# Editing a nanobody against a YcxB family protein

The target, a YcxB family protein from Chitinophagaceae: MGEAIEYHFDNDYLLMKGQSFNFELSWNKVYKVTKTKNWILIWQNNQIATPIPRRDIDEELITHLRGTLNGHKVKNNL

The starting binder, a 126-residue nanobody: EVQLLESGGGLVQAGDSLRLSCAASGRNTDLYAMGWFRQAPGKEREFVAAIKLSKGTTYYADSVKGRFTISRDNAKNTVYLQMNSLKPEDTAIYYCAARNPYTTVPPSRESGYQYWGQGTQVTVSS

The predicted pose of the binder on its target:
């Protein structure tokens, strides 16, 4: 039931863990990160984004992510 | 490194109350949440309660809602589990656990916790 993707926000990469996969995306390969009403969007380029539901992300996690993105100079509106 | 020390376990009668404490020591500047899990003989460890340390948001397993209360004292780096109306079914080793804020894993899920205490026995006789 809660077996959607787990998102782990490391200082150097985003780790996405599902039942059958692990996928790492280095912050250095992220184009930008945008916040919408219901989503945090991790853009790999100007056409492809991975959506993360905002309901799964609290204020402490947003603060951590903002710091990480700024440290890697990744454009964001968080 | 964070070390967790549980205390307050013991033998009580059904209907009694007991208060568990868990003190965190070491480097814990990134702790996001602390919680309690329990393991009865022959069973898998299960979630009991958790609290987010910044805002104090609490989470409870359905089996303990209304009877157990988790609270925190950030000045002492300590969380408490007040267990009221204890039942024989509450008999278990109770483990304190703590985690940092770097995942979307719910506070009720064991896989999100990195630091674990040794456990304290709670026995409830009828």
């Amino acid at each position: 039931m809660g077996e959607a993707i787990e998102y782990h926000f490391d200082n150097d990469y985003l780790l996405m863990k599902g039942q059958s996969f692990n996928f790492e995306l280095s912050w250095n390969k992220v184009y930008k990160v945008t916040k919408t009403k219901n989503w945090i969007l991790i853009w790999q380029n100007n056409q492809i984004a991975t959506p993360i539901p905002r309901r799964d992300i609290d204020e402490e996690l947003i603060t951590h992510l903002r710091g990480t993105l700024n440290g890697h100079k990744v454009k964001n509106n968080l | 490194e964070v070390q967790l020390l549980e205390s307050g376990g013991g033998l009580v009668q059904a209907g009694d109350s007991l208060r568990l404490s868990c003190a965190a020591s070491g480097r814990n500047t990134d702790l996001y949440a602390m919680g309690w899990f329990r393991q009865a003989p022959g069973k898998e460890r299960e979630f009991v309660a958790a609290i987010k340390l910044s805002k104090g948001t609490t989470y409870y397993a359905d089996s303990v809602k209304g009877r157990f209360t988790i609270s925190r004292d950030n000045a002492k780096n300590t969380v408490y589990l007040q267990m009221n109306s204890l039942k024989p079914e509450d008999t278990a080793i109770y483990y304190c656990a703590a985690r940092n804020p770097y995942t979307t894993v719910p506070p009720s899920r064991e896989s999100g916790y990195q630091y674990w205490g040794q456990g304290t026995q709670v026995t409830v006789s009828s």

The site combines target strand residues E6 to F9 with a largely helical, acidic stretch from D56 to H64. The binder's CDR3 loop pairs backbones with the strand, Y102 with target F9 and T104 with target Y7. Binder K52 forms a salt bridge with target D58, while binder Y32 and S54 hydrogen bond to target D58 and E60, respectively.

All structures and outcomes here are computed predictions, untested by experiment. Numbering is sequential along each chain, not an antibody scheme. Each variant is compared with the parent, the best design so far.

## L31N

Q: What does L31N do in CDR1?

A: Predicted affinity is about the same, and the parent stays. Neither leucine nor asparagine holds a steady target contact here. Binder T103 gains a hydrogen bond to target Y7's backbone, while binder Y32 loses its bond to target D58.

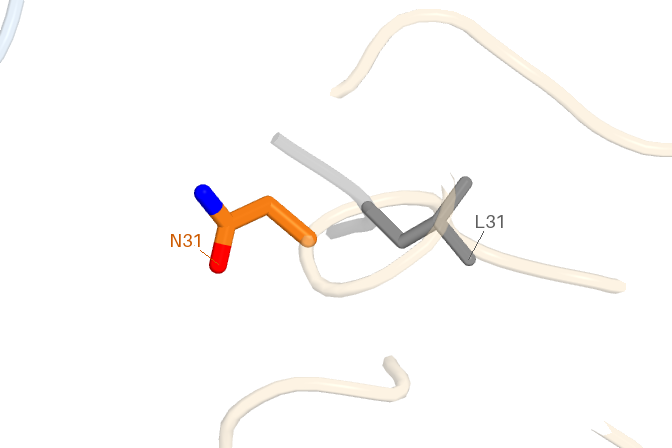
L31N, with no target residue close enough to draw; close-ups show old side chains gray, new ones orange and target residues blue. In every panel, a dashed line is a polar contact in that particular model; the discussion ignores those that don't recur across predictions.

## P101T

Q: How does P101T fare in CDR3?

A: The calculation favors it, making it the parent. Proline only grazed target E60 and L61, whereas threonine packs against target H8. Binder T103 gains a hydrogen bond to target Y7's backbone, and binder K55 and Y102 gain contacts with target E60. Releasing proline's backbone constraint may let the loop settle differently.

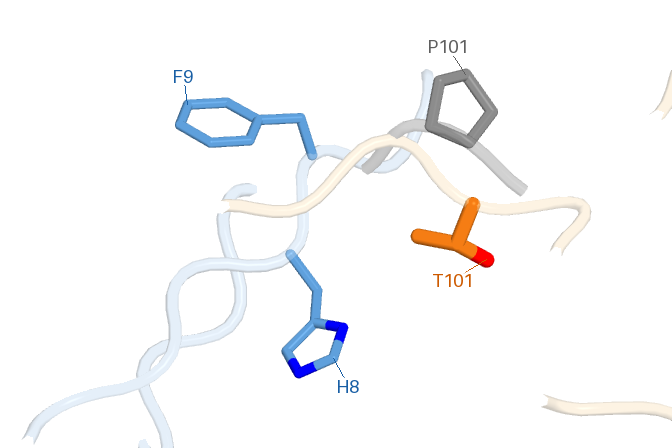
P101T with target H8 and F9, the old binder overlaid on the new pose.

## L31N, M34I, K55F and S111R

Q: What comes of L31N, M34I, K55F and S111R, spanning all three CDRs?

A: The set is expected to enhance affinity and is carried forward. F55 trades lysine's backbone hydrogen bond to target E60 for packing against target E59 and E60. R111 turns serine's hydrogen bond with target E6 into a salt bridge, though near the target's positive K17. N31 and I34 make no steady contact. The new packing and charge pair are plausible contributors, but neither is isolated.

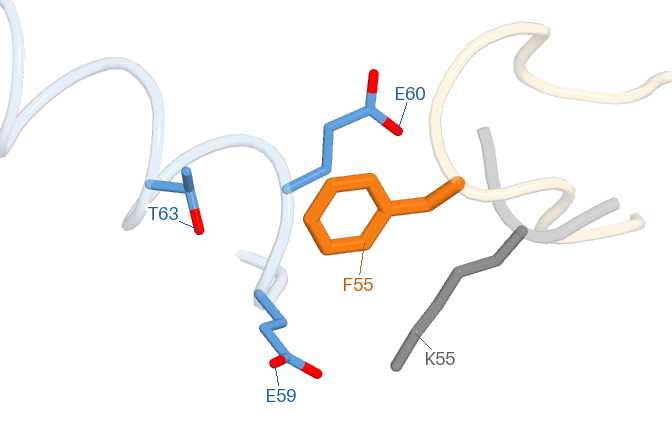
K55F with target E59, E60 and T63.

## T101P and V105I

Q: What happens with T101P and V105I in CDR3?

A: Predicted affinity is lower, so both are dropped. Isoleucine extends valine's packing from target E6 to H8, but binder T103 loses hydrogen bonds to target H8 and the Y7 backbone. A cost from restoring proline would fit the earlier P101T result, although isoleucine could share the blame.

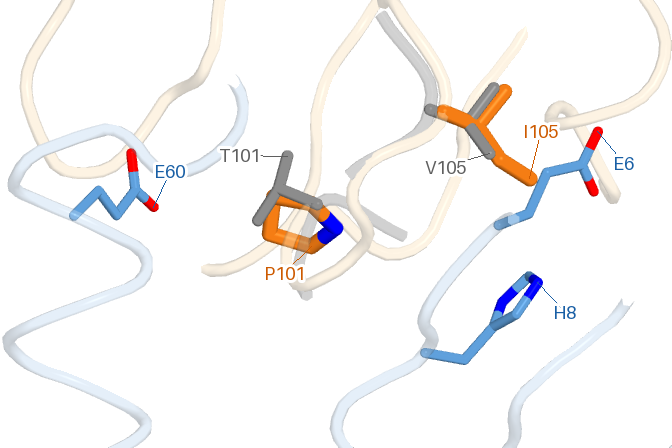
V105I and T101P with target E6, H8 and E60.

## T101A and Q114D

Q: How does the CDR3 pair T101A and Q114D compare?

A: It is disfavored by the calculation and set aside. Alanine gives up threonine's light touch on target E60 and L61, and binder F55 loses its packing with target E59. Position 114 has no steady contact either way.

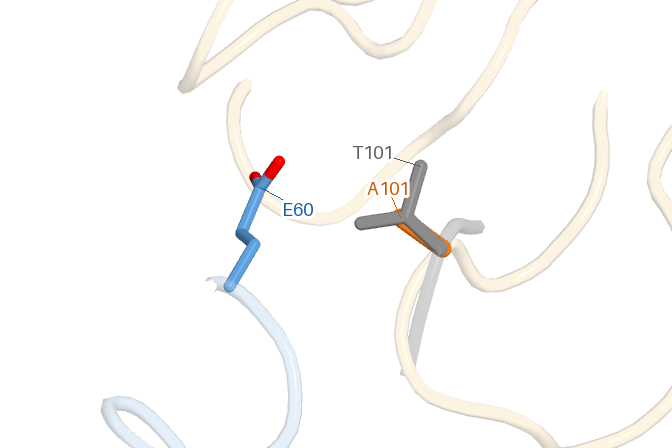
T101A with target E60.

## T29L and S108P

Q: What about T29L in CDR1 with S108P in CDR3?

A: These edits are expected to reduce affinity, and neither is kept. Neither position steadily contacts the target, and binder Y102 actually gains packing with target L61, so the contacts leave the decline unexplained.

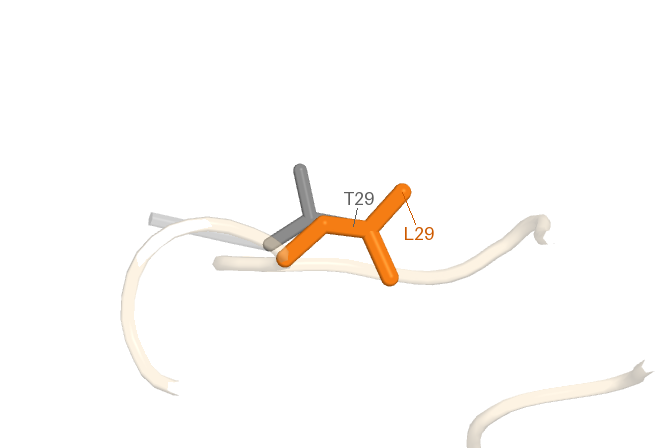
T29L, with no target residue close enough to draw.

## P107F and E110A

Q: What follows from P107F and E110A in CDR3?

A: Predicted affinity is much lower, and the parent stands. Neither position holds a target contact before or after. Binder K52 gains a salt bridge to target E60, but binder T103 loses its hydrogen bonds to target Y7 and H8. An indirect effect on loop shape is possible.

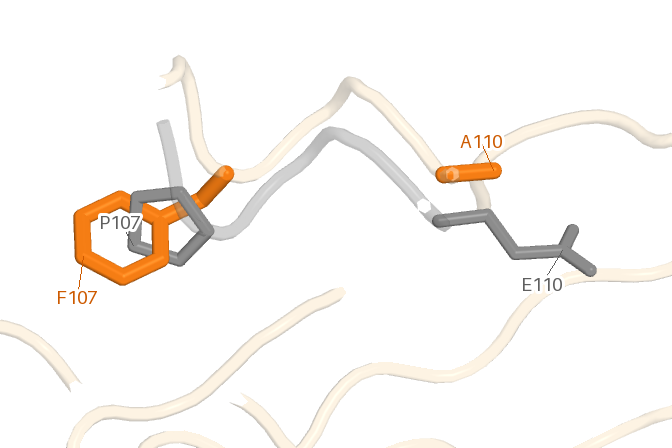
P107F and E110A, with no target residue close enough to draw.

## T101A and P107F

Q: And when T101A accompanies P107F?

A: This pair is favored by the calculation and becomes the parent. Neither new side chain steadily touches the target. In CDR2, binder K52 gains a salt bridge and T57 a hydrogen bond to target E60, while binder F55 shifts from target E59 to T63. Binder T103 again loses its hydrogen bonds, so that loss alone cannot explain the previous result. Both edits appeared in disfavored pairs, suggesting that their effects depend on context.

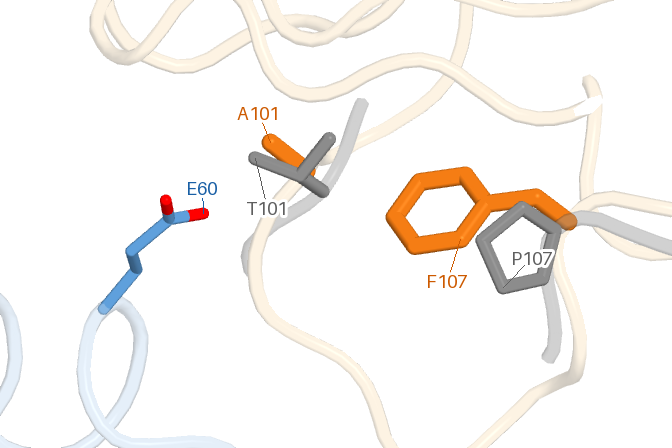
T101A and P107F with target E60.

## R109A and Q114D

Q: What is the effect of R109A with Q114D in CDR3?

A: Predicted affinity is higher, and both edits join the parent. The contacts offer no explanation, since neither position steadily meets the target. The pair makes the binder more negative, which might affect the loop itself.

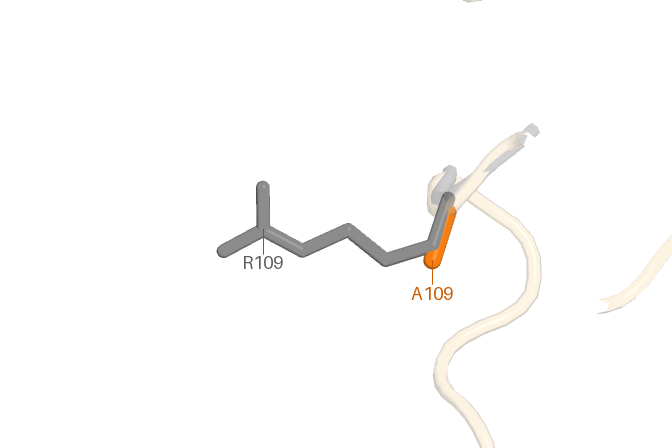
R109A, with no target residue close enough to draw.

## N28T, S54G, F55D and S108P

Q: How do N28T, S54G, F55D and S108P fare across the three CDRs?

A: The calculation strongly disfavors the set, which is discarded. Phenylalanine packed against target E60 and T63; aspartate instead puts negative charge beside E60. Binder K52 loses its salt bridge to target D58, and binder T57 its hydrogen bond to target E60. Repulsion is a likely contributor, though the other edits, at positions without steady contacts, could also matter.

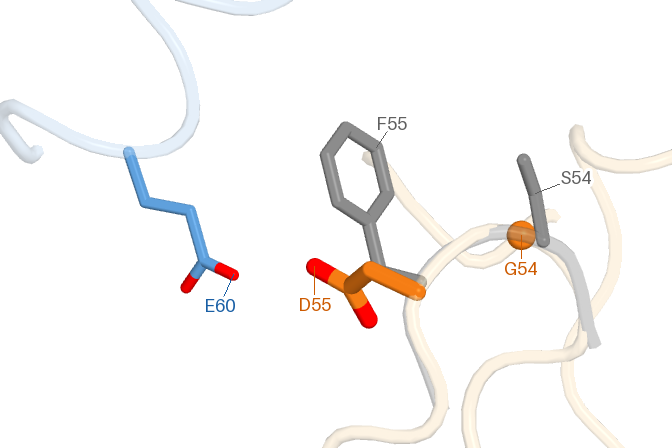
F55D and S54G with target E60, the old binder overlaid on the new pose.

## Y102E

Q: What does Y102E do where CDR3 meets the target strand?

A: It is expected to reduce affinity sharply and is not kept. Glutamate preserves the backbone pairing with target F9 and packing with H64, but loses tyrosine's contact with target L61. Binder N100 also loses its hydrogen bond to target F9's backbone, and binder F55 leaves target T63. A charged, flexible side chain probably fits this partly hydrophobic spot less well than a ring.

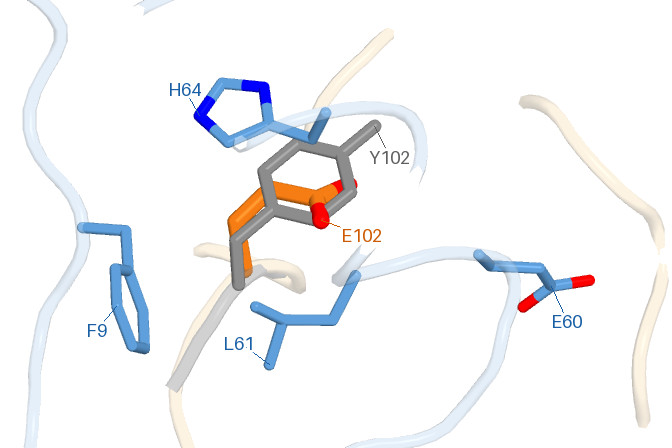
Y102E with target F9, E60, L61 and H64.

## F55L, T57N, N100R and T104R

Q: What results from F55L and T57N in CDR2, plus N100R and T104R in CDR3?

A: Predicted affinity is far lower, so the parent remains. All four original residues contacted the target, with T104 hydrogen bonding to target Y7's backbone and packing against target Y7 and D56. Arginine may be too bulky there, but the variant has no reliable predicted pose, leaving the cause uncertain.

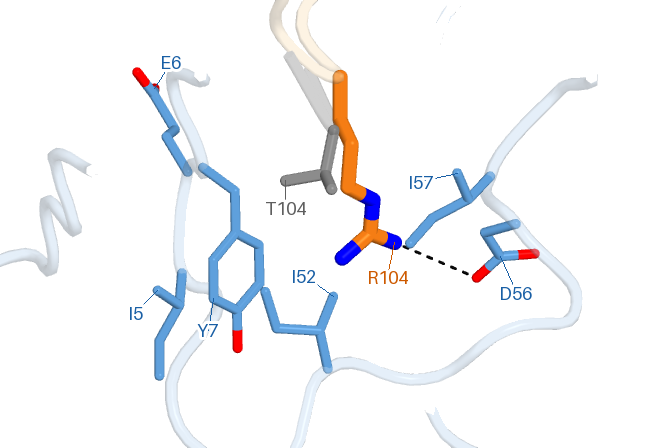
T104R with target I5, E6, Y7, I52, D56 and I57.

## T29L and S108P

Q: How do T29L and S108P behave on the current parent?

A: Predicted affinity is essentially unchanged, and they are not adopted. Both positions still lack steady target contacts. The earlier penalty apparently depended on the surrounding sequence.

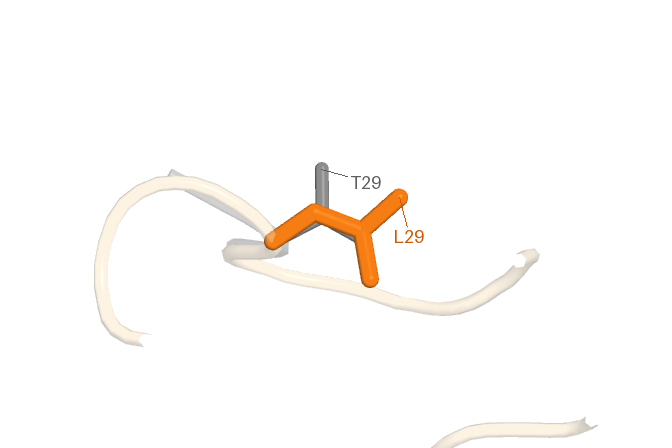
T29L, with no target residue close enough to draw.

## T57R and Y59D

Q: What happens in CDR2 with T57R and Y59D?

A: The pair is heavily disfavored by the calculation and dropped. Arginine exchanges threonine's hydrogen bond to target E60 for a salt bridge with target D58. Aspartate loses tyrosine's faint contact with that same D58, and binder F55 loses target T63. A new salt bridge does not guarantee a predicted gain, and added negative charge near this acidic patch may offset it.

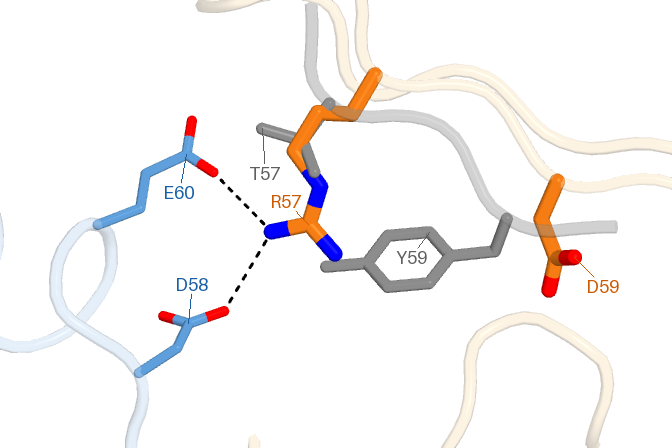
T57R and Y59D with target D58 and E60.

## N31T and Y102M

Q: What about N31T in CDR1 with Y102M in CDR3?

A: A large drop in affinity is expected, and the parent stays. Position 31 remains at the fringe. Methionine keeps tyrosine's contacts with target F9, L61 and H64 and adds E60. Yet binder F55, T57 and N100 lose contacts with target T63, E60 and F9, respectively. A flexible chain may support its neighbors less well than a ring, though N31T could contribute.

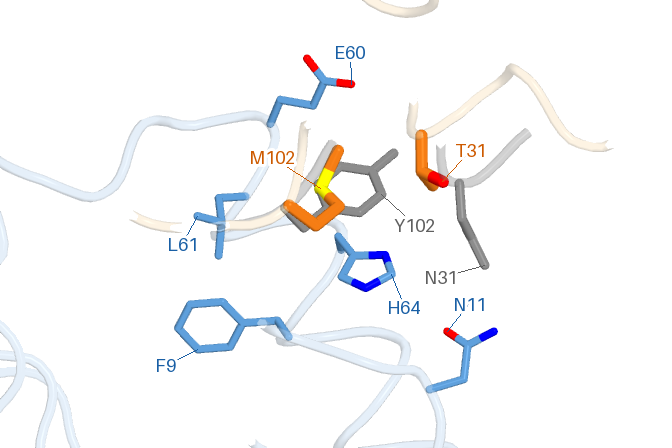
Y102M and N31T with target F9, N11, E60, L61 and H64.

## E110A

Q: What does E110A do alone?

A: The calculation shows no real preference, so glutamate stays. Neither side chain steadily contacts the target. E110A is tolerated in this parent, although its earlier pairing with P107F had a different background.

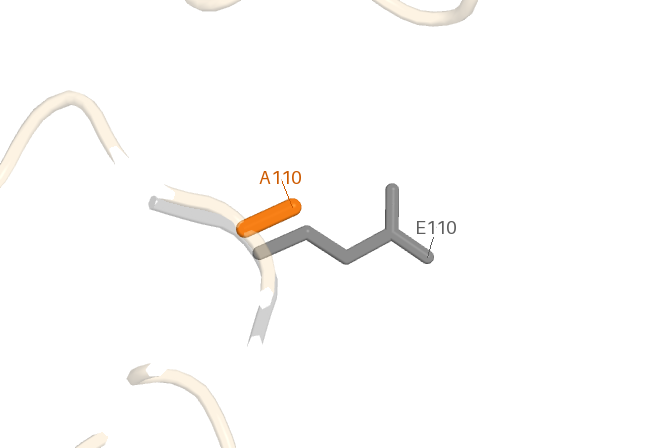
E110A, with no target residue close enough to draw.

## S108P

Q: How does S108P compare by itself?

A: Predicted affinity holds about level, and the parent is retained. Position 108 makes no steady target contact, and this part of CDR3 appears to accommodate proline.

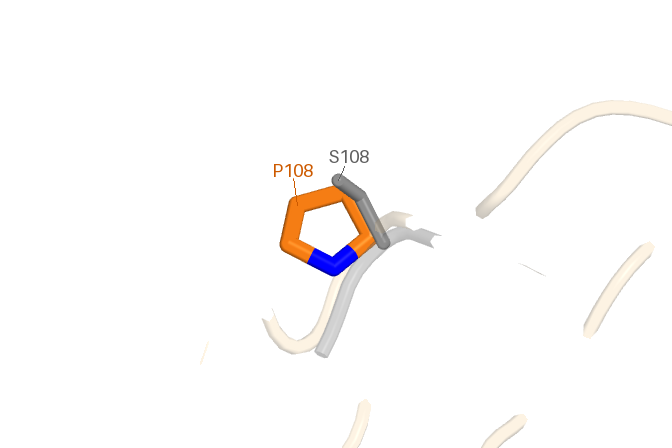
S108P, with no target residue close enough to draw.

## N31T and R111L

Q: What comes of N31T in CDR1 with R111L in CDR3?

A: Predicted affinity is lower, and neither edit is kept. Uncharged leucine cannot maintain arginine's salt bridge with target E6 and makes no steady contact instead. That seems the likelier cause, since position 31 merely goes from brushing target N11 and H64 to brushing N11.

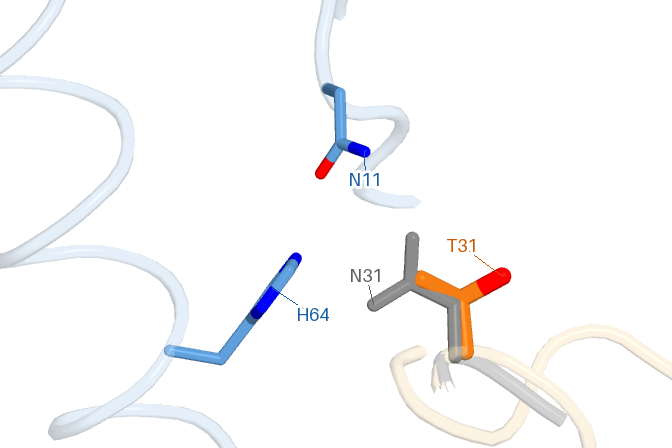
N31T with target N11 and H64.

## N100D and Y102F

Q: How do N100D and Y102F fare in CDR3?

A: The calculation strongly disfavors them, leaving the parent in place. Phenylalanine retains tyrosine's contacts with target F9, L61 and H64, but aspartate loses asparagine's hydrogen bond to target F9's backbone. Binder F55 also loses target T63. Unlike asparagine, aspartate has no side-chain hydrogen bond donor, which may explain the decline, though tyrosine's missing hydroxyl could matter too.

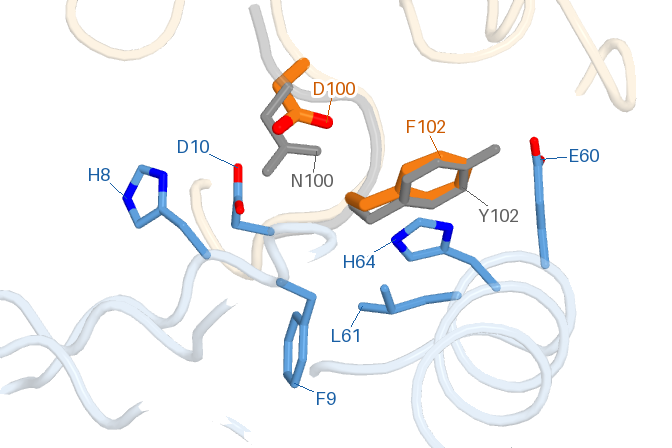
Y102F and N100D with target H8, F9, D10, E60, L61 and H64.

## What the predictions favor

The best design is the parent produced by R109A and Q114D: EVQLLESGGGLVQAGDSLRLSCAASGRNTDNYAIGWFRQAPGKEREFVAAIKLSFGTTYYADSVKGRFTISRDNAKNTVYLQMNSLKPEDTAIYYCAARNAYTTVPFSAERGYDYWGQGTQVTVSS

It differs from the start by L31N, M34I, K55F, P101A, P107F, R109A, S111R and Q114D. Its predicted affinity is much higher, and its interface is modelled with confidence.

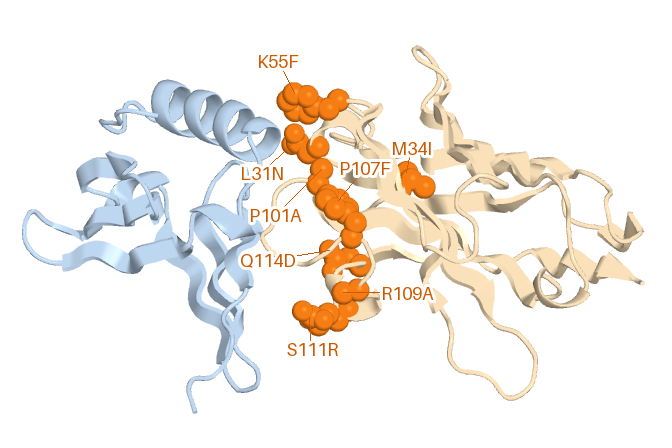
The final complex, with the target pale blue, the binder pale orange and side chains that differ from the start as orange spheres.

Along the target strand, the predictions favor a CDR3 that pairs backbones through Y102 and T104, with the amide of N100 bonding to target F9. Compact binder T103 and V105 pack against target H8 and E6, and a positive side chain at 111 complements target E6. Position 102 does best as tyrosine, lying against target L61 and H64.

At the acidic stretch, the favored CDR2 offers positive K52 to target D58 and E60, aromatic F55 to target E60 and T63, and small, polar T57 to target E60.

The predictions argue against glutamate at binder position 102 and, less directly because other edits came along, against aspartate at 55, 59 or 100, proline at 101 and leucine at 111. They also caution against replacing several contact residues at once. Positions without steady contacts, such as 101 and 107, can still matter and are best judged in combination.